# Mutating an antibody against ribosomal protein uL29

The surface this antibody covered on large ribosomal subunit protein uL29, from Bacteroidota, was mostly helical. It mixed acidic and basic side chains with glutamines and a cluster of methionines and leucines.

Target sequence: MKKEEIKELSTQDLKDRLEQMEQEYAQLKINHSISPLDNPAKITAERKMIARVKTELRARELNIK

Starting antibody Fv: VH: QVQLVQSGAEVKKPGSSVKVSCKASGGTSSNNAFSWVRQAPGQGLEWMGWINSYFNNPNYAQKFQGRVIITADESSNTAYMELNSLKSEDTAVYYCAKDGSDDSFSSSFNFLRGFGIWGQGTMVTVSS VL: DIVLTQTPLSLPVSLGDQASISCRSSQSFLGSRAWRRLHWYLQKPGQSPKLLIYKGSNLASGVPDRFSGSGSGTDFTLKISRVEAEDLGVYFCSQLSSINPITFGAGTKLELK

In silico complex, binder last:
Amino acid sequence: MKKEEIKELSTQDLKDRLEQMEQEYAQLKINHSISPLDNPAKITAERKMIARVKTELRARELNIK
Amino acid sequence: QVQLVQSGAEVKKPGSSVKVSCKASGGTSSNNAFSWVRQAPGQGLEWMGWINSYFNNPNYAQKFQGRVIITADESSNTAYMELNSLKSEDTAVYYCAKDGSDDSFSSSFNFLRGFGIWGQGTMVTVSS
Amino acid sequence: DIVLTQTPLSLPVSLGDQASISCRSSQSFLGSRAWRRLHWYLQKPGQSPKLLIYKGSNLASGVPDRFSGSGSGTDFTLKISRVEAEDLGVYFCSQLSSINPITFGAGTKLELK
């Protein structure tokens, strides 16, 4: 997902989606530890996406563009 | 590209249930989200809910909460929509749809680019 | 819920005409880029809907450049610079401004005079 798409969402919408993303990420890691995933890049992609959302939310808290 | 093929038309009596299937094939996208939309004859489109087939975690429109059950089977890349306690007002074409993007979006961010891929539709007729 | 109001409900045209279809939301989408959460679909008789424009102004794959989308605030517009026979059908706007509910406009029928 592009940075522009994250910025298009409201702060509350990002918070709601982040909560869902973190729950899914935790489940993805559990599934991998039990039976290694065919495509472990999903774990990395999800982690990167969570980081992008958190960075945007922190920037909004600090009033940075 | 990804194609969505739905189960065939059904005729049902009031008070019964219907289960419509939607199989995704022909693509390499890791997108696991399926959405369900219905259209009564001569009417507009009405969103019913969606599911992530990997996490098997449905979300329902409030109008259908308690009557619709959306499930998925990741191994067959198939989603299902079951509608219970059917009424004549439920007569409609039922569509499944997916985000047409093949990028690495999180499942939580599906449909931001709309519904790019639609099934052919399943007519469900509810009559006494 | 966000209600999307489309106007006109029926738009008679001749081939080659310019056509313009409006979608108005019941509330402004939050954020400076919220209009980019609006999408447009065409449904031809007997067919499934087809995505034409996503995120306000982006053409979906295979959609000719005679289609364009724009908008601001609560007002959104789809334009066809030169209507062709394959463009006839019902146009729906749709919004996805939160996880749910997703809502659709009632549709605008583009038809020959």

All structures and binding outcomes here came from evaluating computer models, and none was measured. Numbering runs sequentially along each chain. Antibody residues are marked heavy or light, and unmarked residues belong to the target. Each mutant was built from, and compared with, the best design so far, called the reference.

## Heavy N57I + heavy R113K + light R33K

This mutant was a predicted loss. In the starting design, heavy R113 formed a salt bridge with E5, light R33 lay against E8, and heavy N57 grazed E24. Both lysines preserved the positive charge, but the mutant could not be placed reliably, leaving the cause unclear.

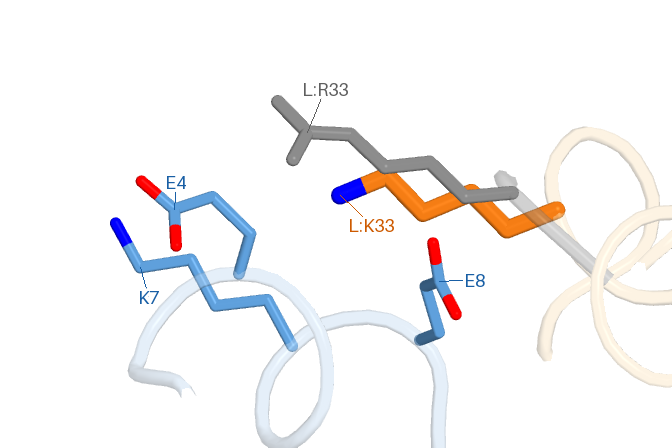
Light R33K near target E4, K7 and E8, with the old side chain gray, the new one orange and target residues blue. Each close-up shows one of several predicted models, with close polar atoms joined by dashes; a bond that most other predictions lack is treated as absent in the text.

## Heavy R113F + light R36Y

Predicted binding was reduced. Two arginines that had met E5 and E8 became uncharged aromatics. Removing positive charge beside glutamates was a plausible cost, although no dependable pose emerged to confirm it.

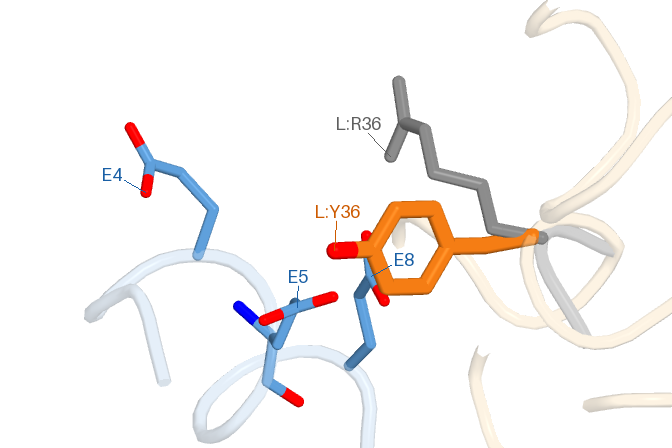
Light R36Y, laid onto the reference pose, near target E4, E5 and E8.

## Heavy N57L + heavy N110F + light S97N

These mutations gave a predicted gain and became the reference. In CDR-H2, heavy L57 packed against Q23 and E24, where asparagine had hardly reached. Heavy F110 gained a backbone hydrogen bond to R17, and light N97 gained one to S10.

Nearby, heavy W50 and heavy N59 engaged Q20 and heavy N52 bonded to E24, while heavy F109 lost some packing. The broader grip on the helix may have helped, but no single mutation could be credited.

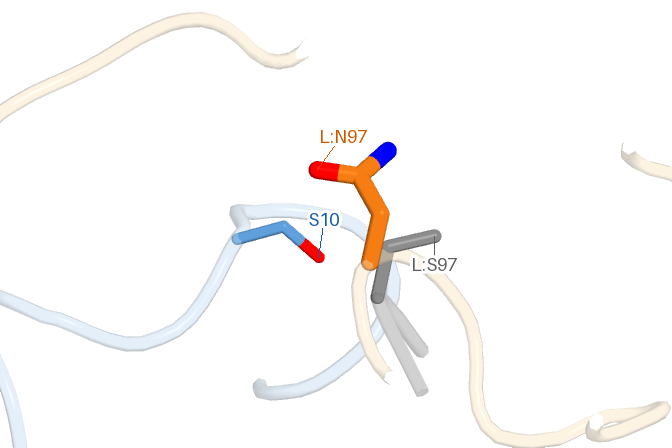
Light S97N beside target S10, with the old binder laid onto the new pose.

## Heavy S107R + light N100Y

A large predicted loss followed. Heavy S107, in CDR-H3, had hydrogen-bonded to R17 and E24 while sitting against Q20, whereas light N100 only brushed D16. Arginine may have been too bulky for the serine's place, though the mutant's position was too uncertain to tell.

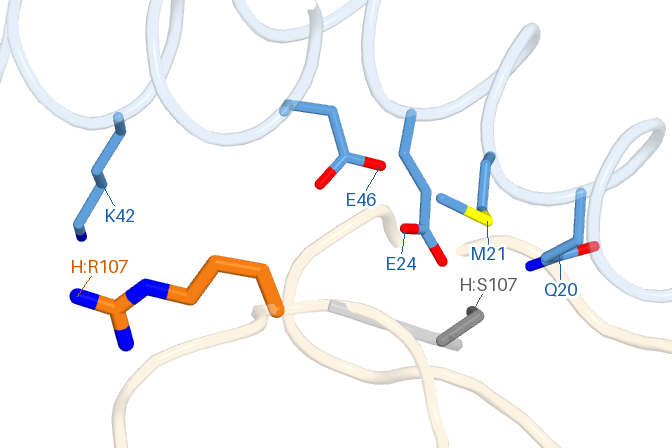
Heavy S107R, laid onto the reference pose, among target Q20, M21, E24, K42 and E46.

## Heavy S108L + light L96N

This pair was predicted to be helpful and was carried forward. Heavy L108 kept the serine's backbone bond to R17 and extended its packing from M21 to M1, M49 and V53, a natural setting for leucine. Heavy Y54 also picked up packing on K42. Light N96 made no lasting contact, so any contribution from it was probably indirect.

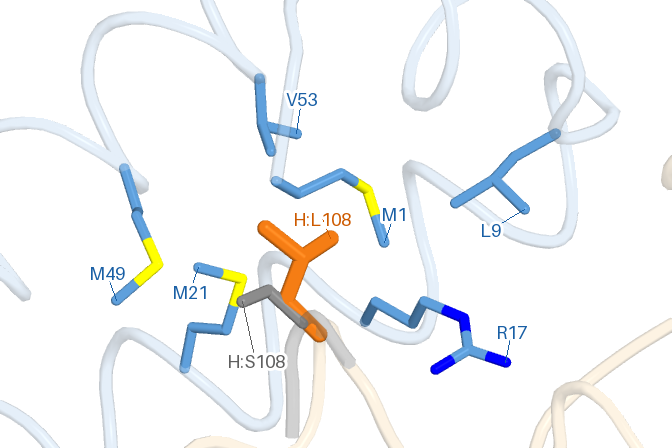
Heavy S108L among target M1, L9, R17, M21, M49 and V53.

## Heavy F110D + light S98K

Predicted binding fell sharply. Light S98 had hydrogen-bonded to D16, but lysine merely skimmed Q12, D13 and D16 despite its complementary charge. Heavy D110 retained the backbone bond to R17. Contacts with Q20 and K42 weakened too, suggesting that the disturbance spread.

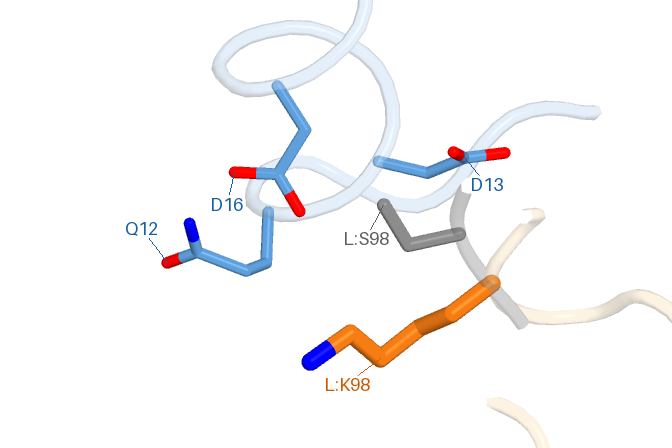
Light S98K near target Q12, D13 and D16.

## Heavy G100S + heavy L108S + light N97V

The combination was predicted to be harmful. Back as serine, heavy 108 kept R17 and M21 but gave up M1, M49 and V53. Heavy 100 stayed out of steady contact, and light 97 remained marginal. The lost packing was the visible change, though the other mutations could have mattered.

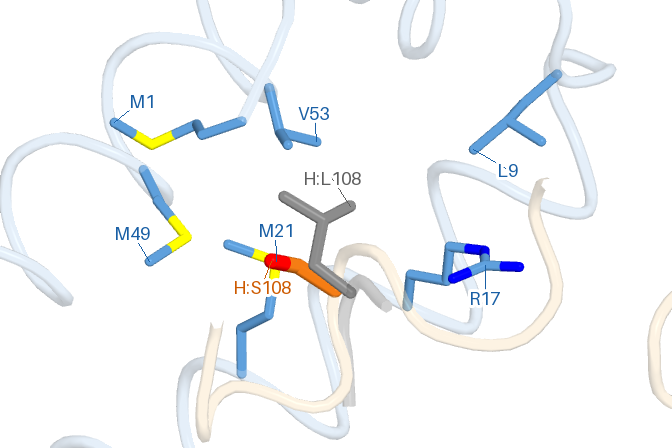
Heavy L108S among target M1, L9, R17, M21, M49 and V53.

## Heavy F55E + heavy S106R

The result was a large predicted loss. Heavy F55 had rested on E24, Q27 and L28, and heavy S106 had hydrogen-bonded to E46. Replacing the ring with a negative charge beside E24 looked unfavorable, but without a trustworthy pose this remained an inference.

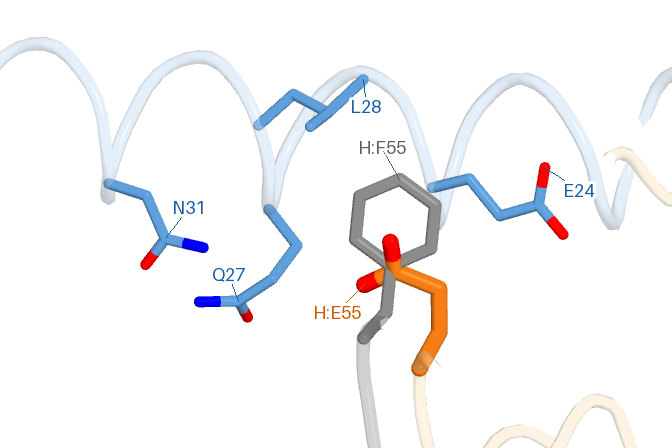
Heavy F55E near target E24, Q27, L28 and N31.

## Heavy L108Q + heavy F109W + light S98K

Predicted binding was greatly reduced. Heavy W109 spread beyond the phenylalanine's M1 and M49 to L9, L14, M21 and V53, while heavy Q108 kept only R17 and M21. The antibody shifted, losing the bonds from light 98 to D16 and heavy S106 to E46. Extra hydrophobic contact apparently could not compensate.

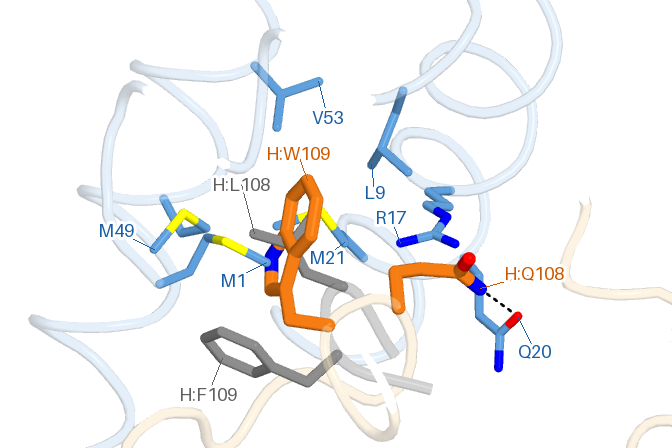
Heavy L108Q + heavy F109W among target M1, L9, R17, Q20, M21, M49 and V53.

## Heavy F109D + light I99T

This mutant showed a predicted loss. Heavy D109 gave up the ring's packing and only skirted M1 and R17. In CDR-L3, light I99 had lain across D16, R17 and Q20, where the smaller, polar threonine made little contact. Either loss could have contributed.

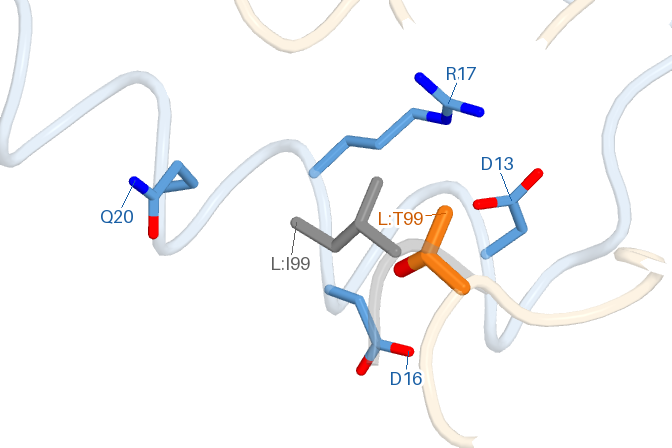
Light I99T near target D13, D16, R17 and Q20.

## Heavy F110Q + heavy L112G

These mutations were predicted to be very harmful. Heavy Q110 preserved the backbone bond to R17, and glycine removed only the faint contacts of heavy L112 with M1, L9 and R17. Such modest changes explained little; the two hydrophobic side chains may have supported the loop's shape.

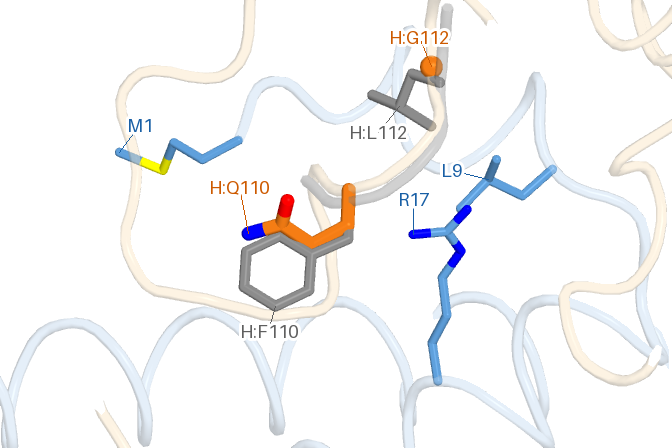
Heavy F110Q + heavy L112G near target M1, L9 and R17.

## Heavy F105W + heavy L108I + light I99L

Predicted binding was essentially unchanged, so the reference stayed. Heavy W105 added E46 to its packing on L28 and K42, heavy I108 traded V53 for packing on R17, and light L99 held R17 and Q20 but released D16. Keeping each side chain hydrophobic seemed to preserve its role.

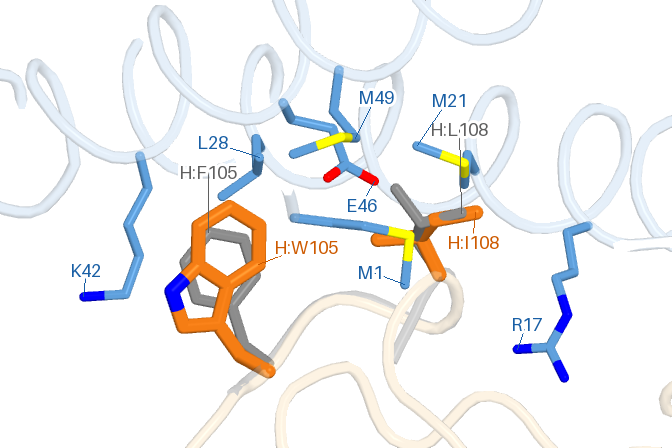
Heavy L108I + heavy F105W among target M1, R17, M21, L28, K42, E46 and M49.

## Heavy L112F + light R37T

The predicted loss was large. Heavy F112 packed on E5, E8 and L9, more than leucine had managed, but light T37 forfeited the arginine's salt bridge with D13. That bridge may have been worth having even though it put the arginine near the like charge of R17.

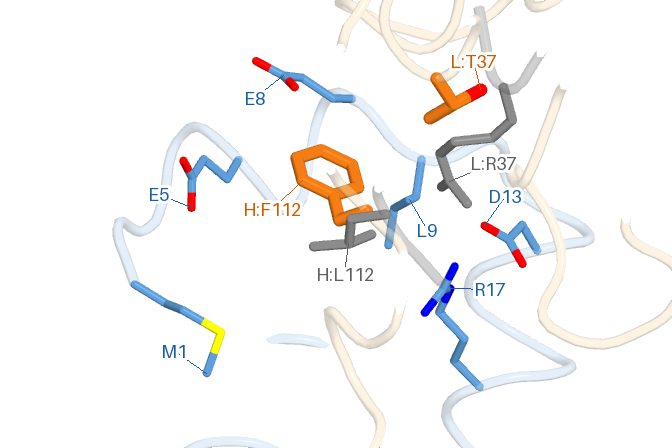
Heavy L112F + light R37T near target M1, E5, E8, L9, D13 and R17.

## Heavy L57Y + heavy F110I

This pair was predicted to be harmless, and was not adopted. Heavy Y57 kept the packing on Q23 and E24 and added hydrogen bonds with Q20 and Q23, perhaps offset by heavy N52 losing its bond to E24. Heavy I110 maintained the backbone bond to R17.

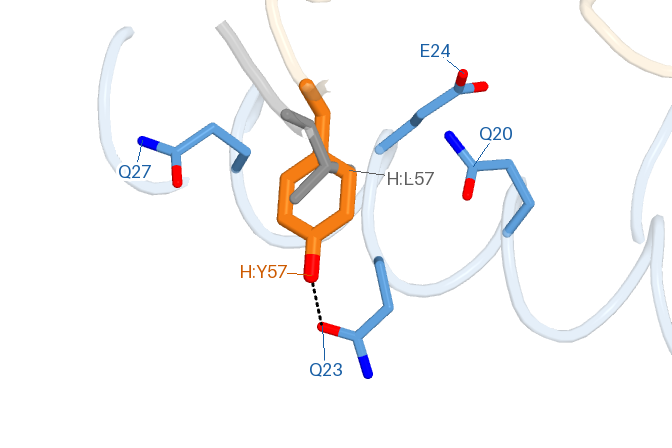
Heavy L57Y near target Q20, Q23, E24 and Q27.

## Heavy Y54K + heavy S106A + light S98G

Predicted binding dropped steeply. The replaced side chains had hydrogen-bonded to K42, E46 and D16, respectively. All three hydroxyls disappeared, and the lysine risked repelling K42, but the modelling settled on no convincing arrangement.

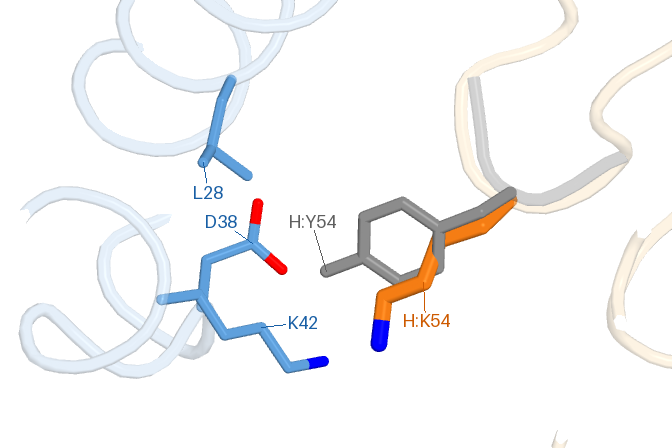
Heavy Y54K, laid onto the reference pose, near target L28, D38 and K42.

## Heavy L57R + heavy S107H

The mutant was a predicted loss. Heavy R57 gained a salt bridge with E24 and bonds to Q20 and Q23, while heavy H107 kept most of the serine's contacts but lost its backbone bond to E24. Heavy W50 and heavy N59 both let go of Q20, so the larger residues may have crowded their neighbors.

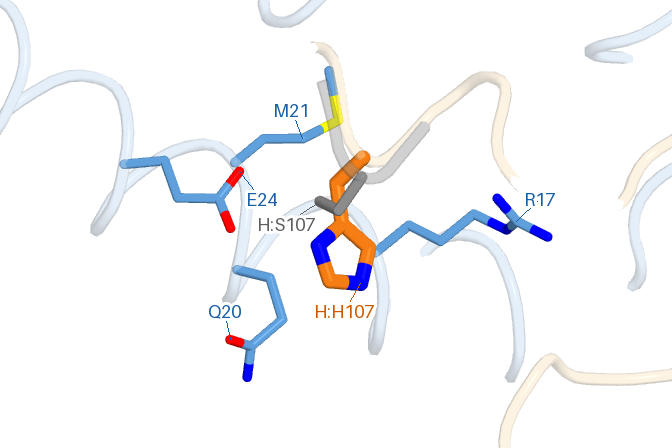
Heavy S107H among target R17, Q20, M21 and E24.

## Heavy L108S + heavy F109D

Predicted binding was improved, and this became the reference. Heavy D109 exchanged packing for a hydrogen bond to the backbone of M1. Heavy S108 still touched M1, M21 and M49 and kept its backbone bond to R17. Each mutation had earlier appeared in a losing mutant, so either they worked together or their earlier partners had caused those losses.

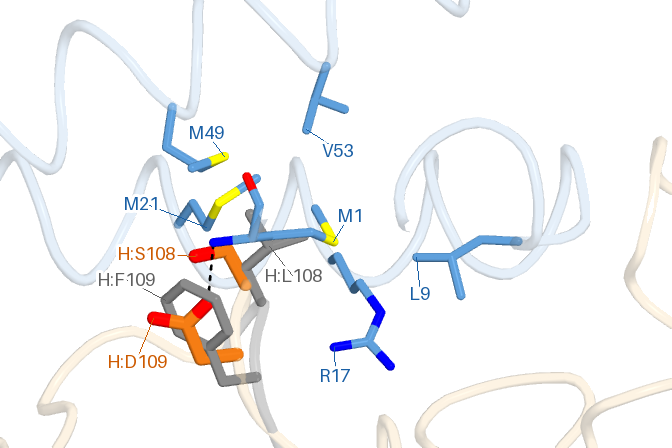
Heavy L108S + heavy F109D among target M1, L9, R17, M21, M49 and V53.

## Heavy S29F + heavy P58A + light W35I

These mutations were predicted to be harmful. None of the positions touched the target steadily, before or after. Yet heavy Y54 lost K42, light N97 lost its bond to S10 and light I99 lost D16, possibly through changes in loop shape.

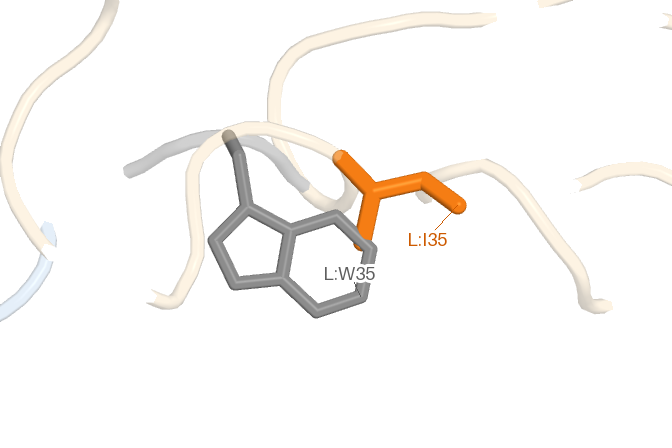
Light W35I, with the old binder laid onto the new pose and no target residue close enough to draw.

## The final design

The best design carried heavy N57L + heavy F109D + heavy N110F + light L96N + light S97N, with heavy 108 back at serine. It was a large predicted gain over the start, and its modelled interface was moderately confident.

Final sequence: VH: QVQLVQSGAEVKKPGSSVKVSCKASGGTSSNNAFSWVRQAPGQGLEWMGWINSYFNLPNYAQKFQGRVIITADESSNTAYMELNSLKSEDTAVYYCAKDGSDDSFSSSDFFLRGFGIWGQGTMVTVSS VL: DIVLTQTPLSLPVSLGDQASISCRSSQSFLGSRAWRRLHWYLQKPGQSPKLLIYKGSNLASGVPDRFSGSGSGTDFTLKISRVEAEDLGVYFCSQNNSINPITFGAGTKLELK

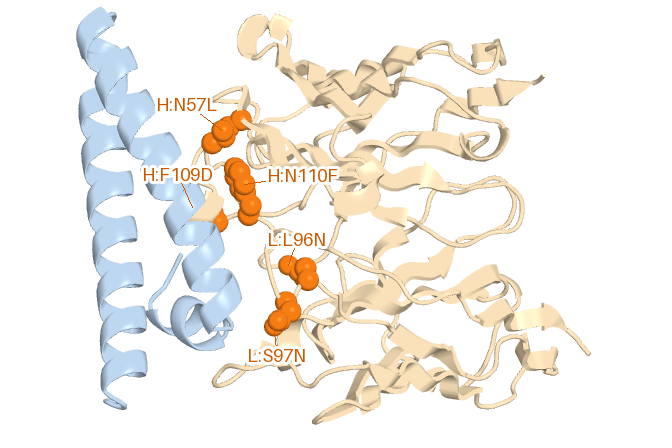
The final complex, with the target pale blue, the binder pale orange and side chains that differ from the start as orange spheres.

## What this target wants

The predictions favored a CDR-H3 held along R17 and E24, largely through backbone bonds, with small serines at heavy 106 and 107 bonding to E46 and E24. Near M1 and the other methionines, heavy S108 with heavy D109 did best, and more hydrophobic contact was not reliably better. Heavy 110 appeared to prefer a hydrophobic side chain.

Around that loop, the models favored aromatics at heavy 54, 55 and 105, leucine or tyrosine at heavy 57, serine at light 98 for D16, and isoleucine or leucine at light 99. Asparagine at light 97 bonded to S10, and basic light-chain residues met the acidic stretch around E8.

Mutants fared worse in the predictions when they enlarged the hydrogen-bonding serines, removed arginines facing acidic residues or made heavy 110 polar. Since mutations always came in groups, these preferences remained inferences.